Edits to a nanobody against Vibrio cholerae peptide deformylase 2

How can a binder grip a surface where exposed strand backbone, hydrophobic side chains and charged groups lie side by side? Polar groups that lose their water need new partners, while the hydrophobic ones need a close-fitting cover. This is the problem posed by a patch of strands and loops on peptide deformylase 2 from Vibrio cholerae serotype O1, the target of the ranked series of nanobody variants below. None of these binders has been made or tested, and all structures and binding effects are predictions.

Target sequence: MAVLEILTAPDPRLRVQSKQVTDVASVQTLIDDLLDTLYATDNGIGLAAPQVGREEAIVVIDLSDNRDQPLVLINPKVVSGSNKEMGQEGCLSVPDYYADVERYTSVVVEALDREGKPLRIETSDFLAIVMQHEIDHLSGNLFIDYLSPLKQQMAMKKVKKHVKNRAR

Starting nanobody: EVQLVESGGGVVQPGGSLRLSCAASGFTFSESEMSWVRQAPGKGPEWVSSIMPGGNTKMYADSVKGRFTISRDNSKNTLYLQMNSLRPEDTALYYCAKDALPGRPVKRSSQGTLVTVSS

This is the structural model for those sequences.
């Protein structure tokens, strides 16, 4: 089990189309590493495999106060959504930048759990927003893609400054 | 001490409906994740559905999606499972569990209620 490097924009690996997982047994170490990586962040609530340079269609989410209730989704897909609202989002791959994005506030998601068993999630909680954000990563989409070109330039400037400060 | 008491099971024909109830005590029900699990004769336990404390997040196994609806009444400390379009494959002992989620081990701490679907 390892803490992996979280990639930051504009790393091209963030833009890959993820591959469906067909051998769930083969991804168990990756799932553990994704969770270890998420929990190593100060405040991260979700992480997708492309953010650590992997191409498997896997996201991990934990919204619990104690960071002890992970939700693992393999091959997740938003099946339906309703009631769009603007809400502030941030991303571990776009550090120090936050912006309002329009999302469905209610969704149905279908996926496999970490043992490969199919499940269906119906939610109108904040989890609805988080799942849409993380599933977007599996198609190479970042939340900043919904923003104006000017705001995208501002986001890239913030990321560049953040990366420079960490290199010291 | 956590106490869970299931009821509402019975014998029904295929295509029929049942509503299961789970009366909870000994913990703060309104702050707990709750689940339904079933165990068919000669098989291991199968997670069926979960509901978060607020009642706005519900999860279903693929085998029951579109047919079963989980709900809760936090004022009555009661968990429900509405089962529609029942099939012979739904025949099992059904029990509720505290804090169980998909992909996690489930320990049974209650007797359950038997559902038999047969012509």
């Amino acid at each position: 089990m390892a803490v992996l490097e979280i990639l930051t924009a504009p790393d091209p690996r963030l833009r890959v189309q993820s591959k469906q997982v067909t051998d769930v047994a083969s991804v168990q170490t990756l799932i553990d590493d994704l969770l270890d990586t998420l929990y190593a962040t100060d405040n991260g609530i979700g992480l997708a495999a492309p953010q650590v340079g992997r191409e498997e269609a896997i996201v991990v989410i934990d919204l619990s106060d104690n960071r002890d209730q992970p939700l693992v989704l393999i091959n997740p897909k938003v099946v339906s959504g309703s009631n769009k609202e603007m809400g502030q989002e941030g991303c571990l791959s776009v550090p120090d930048y936050y912006a309002d994005v329009e999302r469905y506030t209610s969704v149905v998601v279908e996926a496999l759990d970490r043992e490969g068993k199919p499940l269906r999630i119906e939610t109108s909680d904040f989890l609805a927003i988080v799942m849409q954000h993380e599933i977007d990563h599996l198609s190479g989409n970042l939340f900043i893609d919904y923003l104006s070109p000017l705001k995208q330039q501002m986001a890239m400037k913030k990321v560049k400054k953040h990366v420079k400060n960490r290199a010291r | 001490e956590v106490q869970l008491v299931e009821s509402g099971g019975g014998v029904v024909q295929p295509g029929g409906s049942l509503r299961l109830s789970c009366a909870a005590s000994g913990f703060t029900f309104s702050e707990s994740e709750m689940s339904w699990v079933r165990q068919a004769p000669g098989k291991g336990p199968e997670w069926v559905s979960s509901i978060m404390p607020g009642g706005n997040t519900k999860m279903y196994a693929d085998s029951v999606k579109g047919r079963f609806t989980i709900s809760r009444d936090n004022s009555k400390n009661t968990l429900y499972l509405q089962m529609n379009s029942l099939r012979p494959e739904d025949t099992a002992l059904y029990y509720c569990a505290k804090d169980a989620l998909p992909g996690r081990p489930v320990k049974r701490s209650s007797q359950g209620t038997l559902v038999t679907v047969s012509s």

Numbering runs sequentially along each chain and follows no antibody scheme. At the start, binder N56, K58, Y60 and D62 form backbone hydrogen bonds with target S124, E122, R120 and P118, respectively, much as neighbouring strands do in a sheet. Binder T57 hydrogen bonds to target T123 and D125, and binder K65 forms a salt bridge with target E110. Each candidate is built on and compared with the working design, the best so far, which is initially the starting nanobody. All edits are in the binder, whose three variable loops are called CDR1, CDR2 and CDR3.

1. What does R104V do in CDR3, where the arginine rests against target Q69? Computed binding stays about the same, and the edit is not kept. The valine finds no lasting partner, binder M59 leaves target L71 and I121, and binder D62 loses its backbone bond to target P118. The arginine's contact seems to matter little, though it is unclear why the other losses are tolerated.

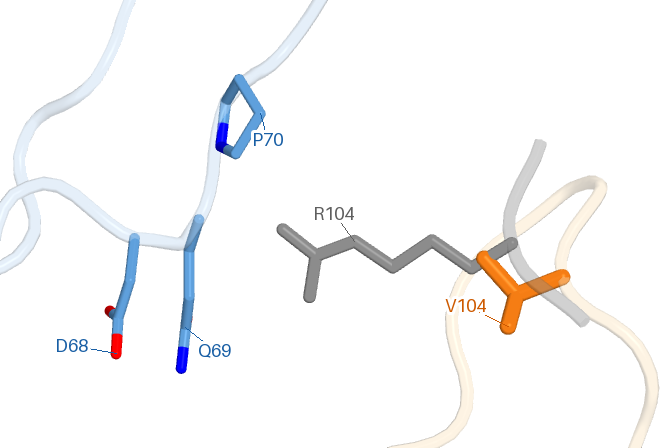
R104V is shown with target D68, Q69 and P70, with the old side chain gray, the new one orange and target residues blue, as in all close-ups. Throughout, dashed lines are the polar contacts of just the one model drawn; the description keeps to bonds found in a majority of the models.

2. How does G103R fare, replacing a CDR3 glycine that only grazes target D113 and E115? It comes out far behind in the prediction, so glycine stays. The binder has no reliable placement on the target. Although the nearby acids might seem to invite arginine, the loop may need glycine's small size or backbone freedom.

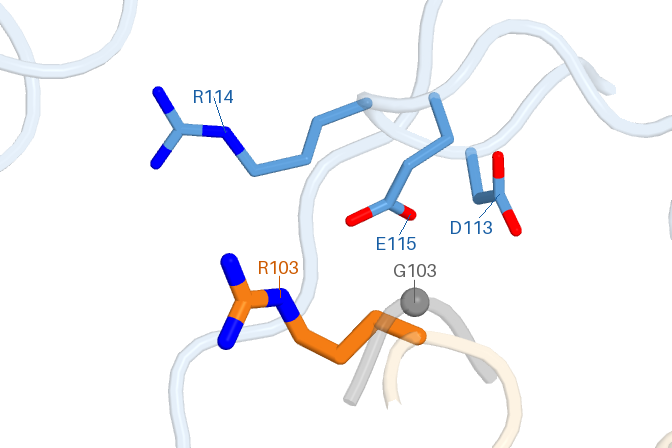
G103R is shown with target D113, R114 and E115.

3. What follows from N56G+R104Q? Binder N56, in CDR2, bonds to the backbone of target S124 and to target D125, while binder R104 lies against target Q69. The pair comes out level in the prediction and is set aside. Binder G56 keeps the backbone bond but not the bond to target D125, which gains one from the backbone of binder T57. Binder Q104 merely brushes target R114, and CDR3 trades packing on target L119 for target P70. Gains and losses may cancel.

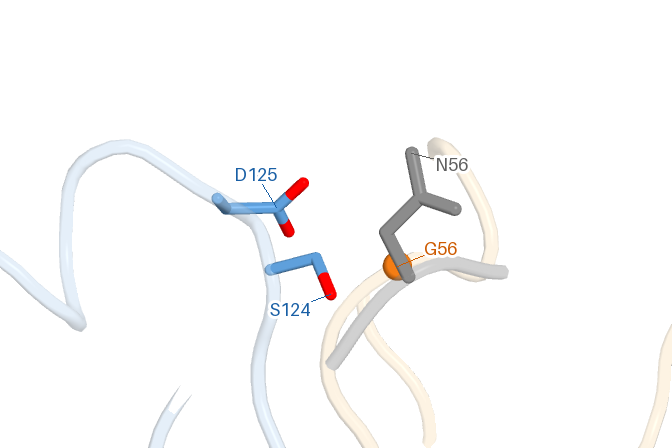
N56G is shown with target S124 and D125.

4. Does P102I help or hurt, given that this CDR3 proline sits against target L119? Computed binding goes down sharply, and proline is retained. No dependable bound arrangement emerges. Isoleucine is also hydrophobic, so the likely loss is the proline ring's restraint on the shape of the loop.

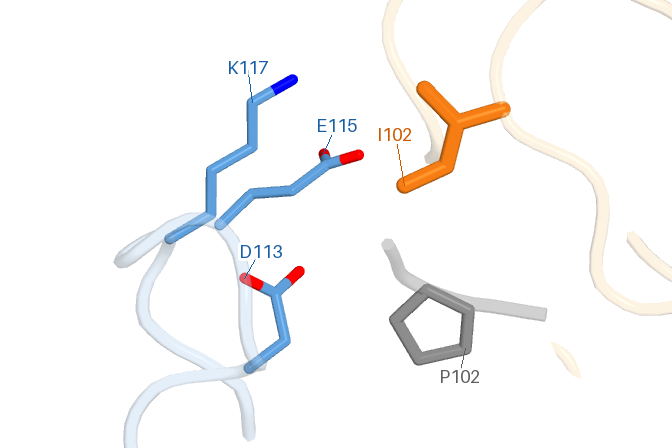
P102I is shown with target D113, E115 and K117, with the old binder laid onto the new pose.

5. What happens with M59N, in the strand after CDR2, where methionine nestles against target L71 and I121? The edit is expected to hurt badly and is dropped. The binder's position becomes uncertain. A short polar amide probably suits this hydrophobic patch poorly. Candidate 1 loses the same packing without penalty, so lost contact alone is unlikely to be the whole reason.

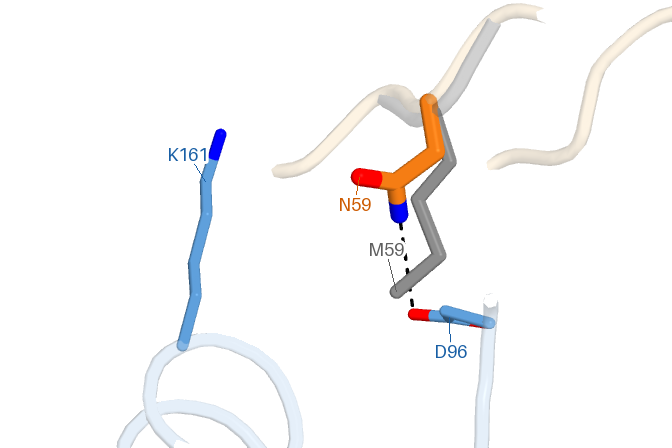
M59N is shown with target D96 and K161, with the old binder laid onto the new pose.

6. How does E33W+M52S compare? Binder E33, in CDR1, just reaches target Q69, and binder M52, in CDR2, has no stable target partner. Computed binding hardly moves, so the working design is unchanged. The tryptophan also only skims target Q69, while the serine and the backbone of binder T57 gain hydrogen bonds to target D125. Binder D62 loses its backbone bond to target P118, which may offset these gains.

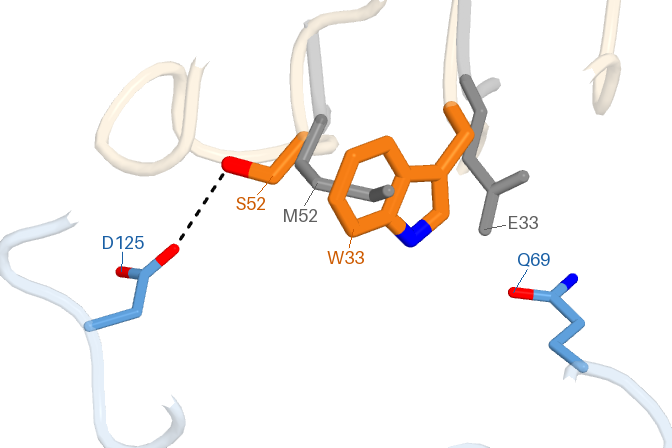
E33W+M52S is shown with target Q69 and D125.

7. What if R104D reverses the charge of the arginine lying against target Q69? The prediction is essentially unchanged, and arginine remains. Like valine, aspartate makes no persistent contact, and the packing of binder M59 and the backbone bond of binder D62 again disappear. Charge at binder position 104 appears to count for little.

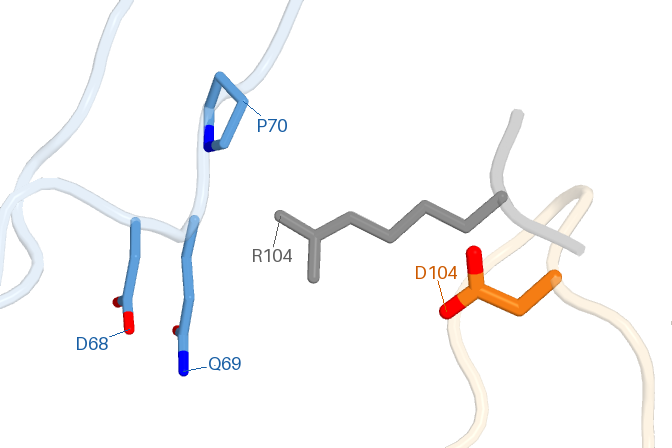
R104D is shown with target D68, Q69 and P70.

8. What does M52S+N56G do to CDR2, where the methionine lacks a steady partner and the asparagine bonds to target S124 and D125? Computed binding goes up, and this becomes the working design. Binder G56 preserves the backbone bond to target S124, while binder S52 and the backbone of binder T57 hydrogen bond to target D125. Smaller residues plausibly let the loop settle around that carboxylate. Each edit has appeared in a neutral pair, so the benefit may depend on having both.

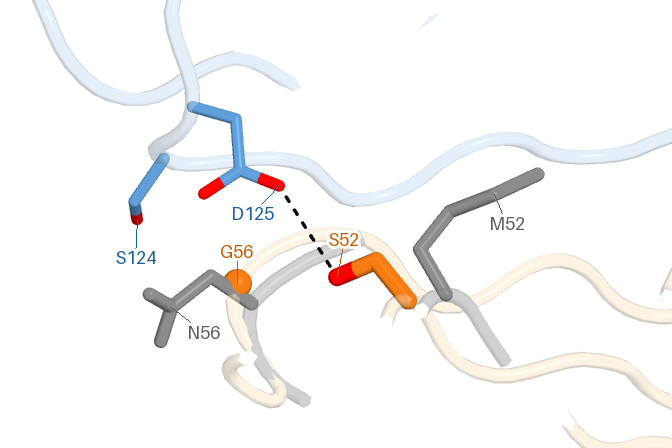
M52S+N56G is shown with target S124 and D125.

9. How does E33W alone fare in this background, where the glutamate has only a glancing contact with target Q69? It comes out ahead in the prediction and is carried forward. The tryptophan touches target Q69 just as lightly, so the contacts do not explain the gain. Removing a negative charge near a fairly acidic surface is one possible reason.

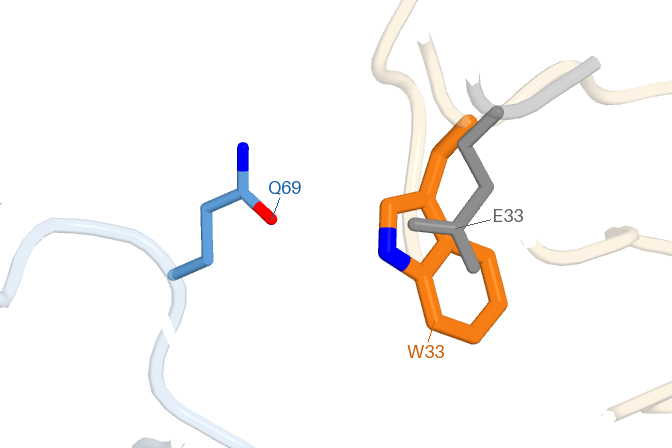
E33W is shown with target Q69.

10. What does R104Q do by itself, now that the arginine only brushes target D68 and Q69? It is expected to make little difference and is not adopted. The glutamine hydrogen bonds to the backbone of target P70, and binder D99 gains a bond to target Q69. These bonds may do little more than replace those made with water.

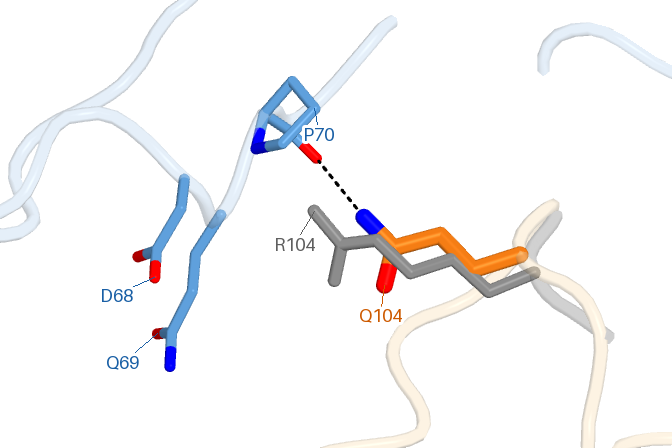
R104Q is shown with target D68, Q69 and P70.

11. What is the effect of G56R, at the glycine whose backbone pairs with target S124? Computed binding goes down steeply, and glycine stays. The complex cannot be placed with confidence. Any attraction to target D125 is probably outweighed by the difficulty of fitting a long side chain into this turn.

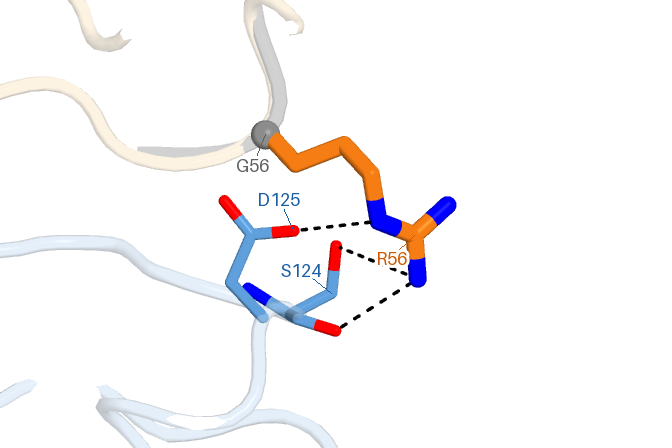
G56R is shown with target S124 and D125.

12. Where does P102R land, replacing the proline that leans on target L119? It comes out behind in the prediction and is discarded. Arginine still covers target L119, but binder M59 and Y60 lose their packing on target L71 and E122, respectively, and binder D62 loses its backbone bond to target P118. As with isoleucine, removing the ring may reshape CDR3, here shifting how the binder sits.

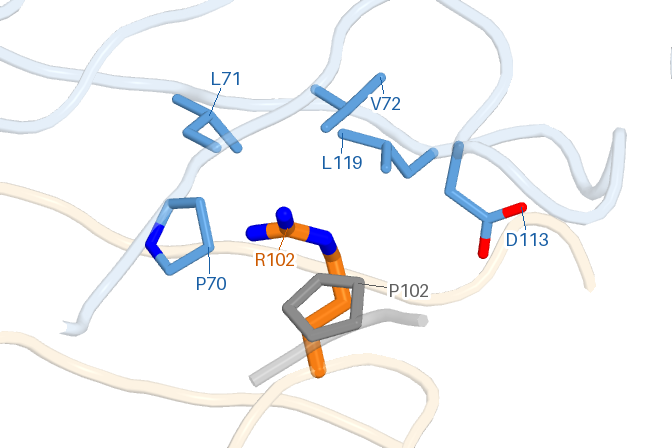
P102R is shown with target P70, L71, V72, D113 and L119.

13. What comes of G56Y+D99N, when the glycine bonds to the backbone of target S124 and the CDR3 aspartate scarcely meets target Q69? The pair is expected to hurt greatly, and neither edit is kept. There is no trustworthy pose to inspect. Crowding by tyrosine would fit the G56R result, but the share due to D99N cannot be separated.

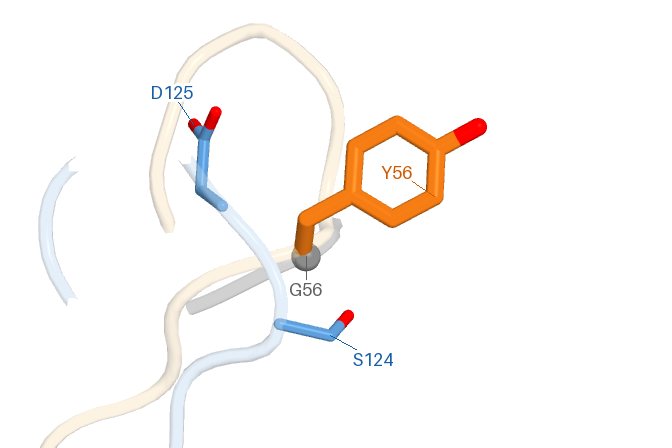
G56Y is shown with target S124 and D125.

14. How does G56H fare at the same glycine, paired with target S124? This candidate falls far behind in the prediction and is dropped. Histidine keeps the backbone bond and presses against target D125, but that aspartate loses its bonds to binder S52 and the backbone of binder T57. The ring seems to displace hydrogen bonds worth more than its own packing.

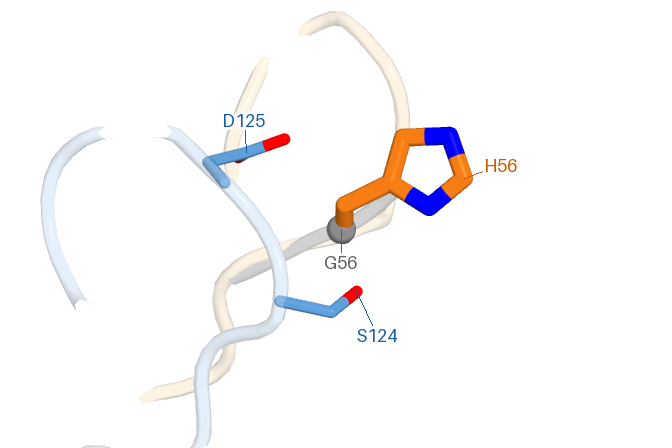
G56H is shown with target S124 and D125.

15. What about G56L, which puts a hydrophobic side chain on that backbone partner of target S124? Computed binding goes down, so glycine again stays. Leucine retains the backbone bond, adds another to target T123 and lies against target D125. However, target D125 loses its hydrogen bonds to both binder S52 and T57. A nonpolar cover is probably a poor substitute for donors around a carboxylate.

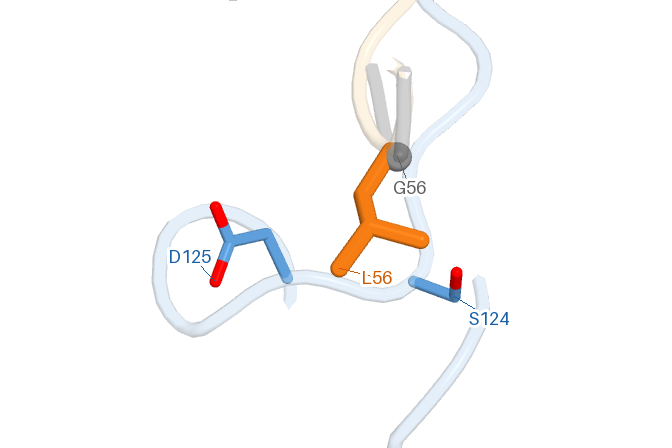
G56L is shown with target S124 and D125.

16. What does R104Y change, where arginine lightly touches target D68 and Q69? The edit is expected to hurt and is left out. Tyrosine settles against target P70 and R114, and binder D99, L101 and G103 gain contacts with target Q69, P70 and D113, respectively. Meanwhile binder Y60 comes off target E122, and binder D62 loses its backbone bond to target P118. Since valine, aspartate and glutamine are neutral here, the bulky ring may draw CDR3 inward at the expense of the paired strand.

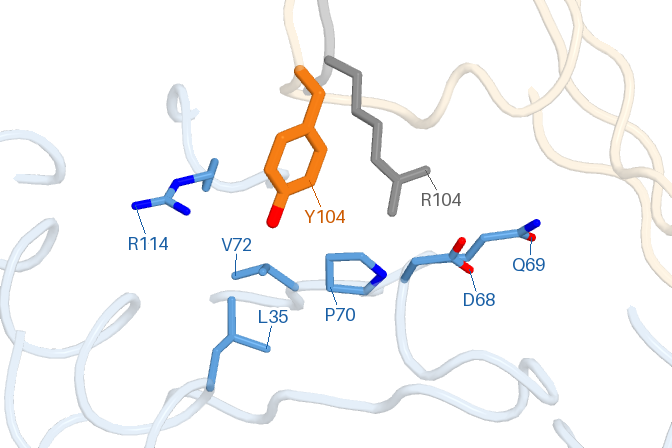
R104Y is shown with target L35, D68, Q69, P70, V72 and R114.

17. What does E31K do in CDR1, where the glutamate has no lasting contact with the target? Computed binding goes up, and the edit joins the working design. Lysine has no steady partner either, so direct contacts offer no explanation. Swapping a negative charge for a positive one may improve longer-range attraction to this acid-rich site.

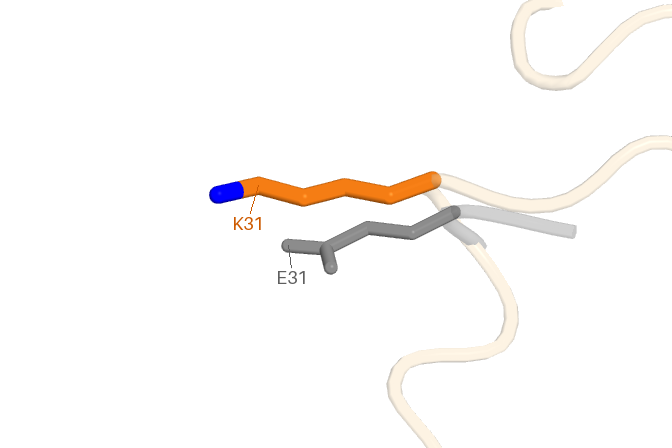
E31K is shown with no target residue close enough to be drawn.

18. How does K58H compare, at a strand position whose backbone pairs with target E122? The two designs come out about even in the prediction, and lysine is retained. Histidine makes the same backbone bond, which suggests that the main chain does the work here.

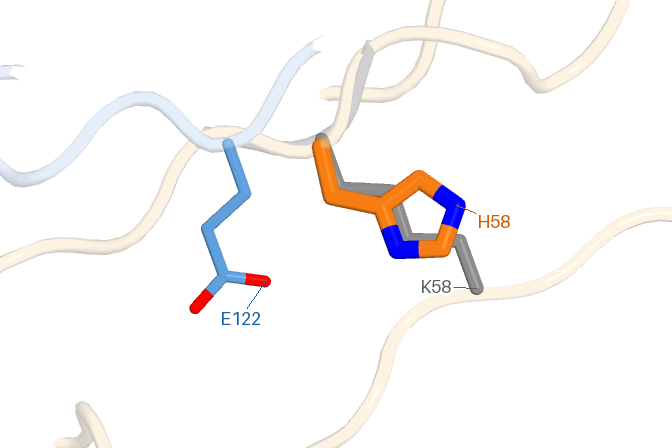
K58H is shown with target E122.

The best design overall is candidate 17, which carries E31K+E33W+M52S+N56G. It comes out far ahead of the starting nanobody in the prediction, although confidence in its modelled interface is only moderate.

Final nanobody: EVQLVESGGGVVQPGGSLRLSCAASGFTFSKSWMSWVRQAPGKGPEWVSSISPGGGTKMYADSVKGRFTISRDNSKNTLYLQMNSLRPEDTALYYCAKDALPGRPVKRSSQGTLVTVSS

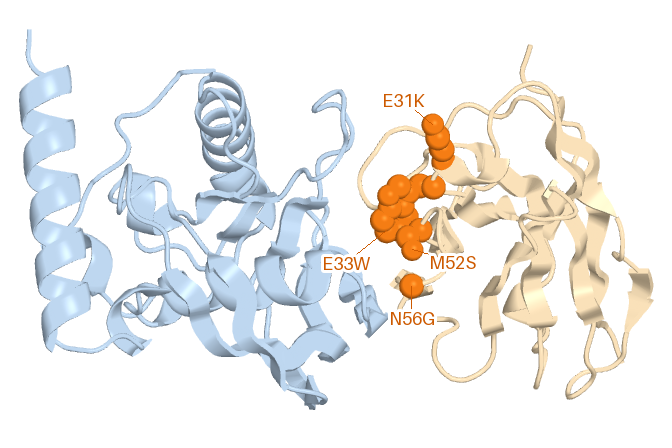
The whole final complex is shown with the target pale blue, the binder pale orange and the side chains that differ from the start as orange spheres.

For this target, the predictions favor a binder that pairs its backbone at positions 56, 58, 60 and 62 with the target stretch from P118 to S124. At one end, they favor small hydrogen bond donors around target D125, supplied by binder S52 and T57, with G56 leaving room. Alongside, they favor hydrophobic cover, with binder M59 on target L71 and I121 and binder P102 on target L119. The final model also places binder W47 on target L119 and pairs binder K65 with target E110, though no candidate tests these. In CDR1, lysine at 31 and tryptophan at 33 are preferred to glutamate once binder S52 and G56 are present.

The predictions argue against bulky side chains at binder position 56, a short polar residue at 59, and replacing P102 or G103. Binder position 58 accepts histidine as well as lysine, and 104 accepts varied side chains, but tyrosine there is best avoided. New contacts are not expected to help reliably when they come at the cost of the strand pairing or the hydrogen bonds around target D125.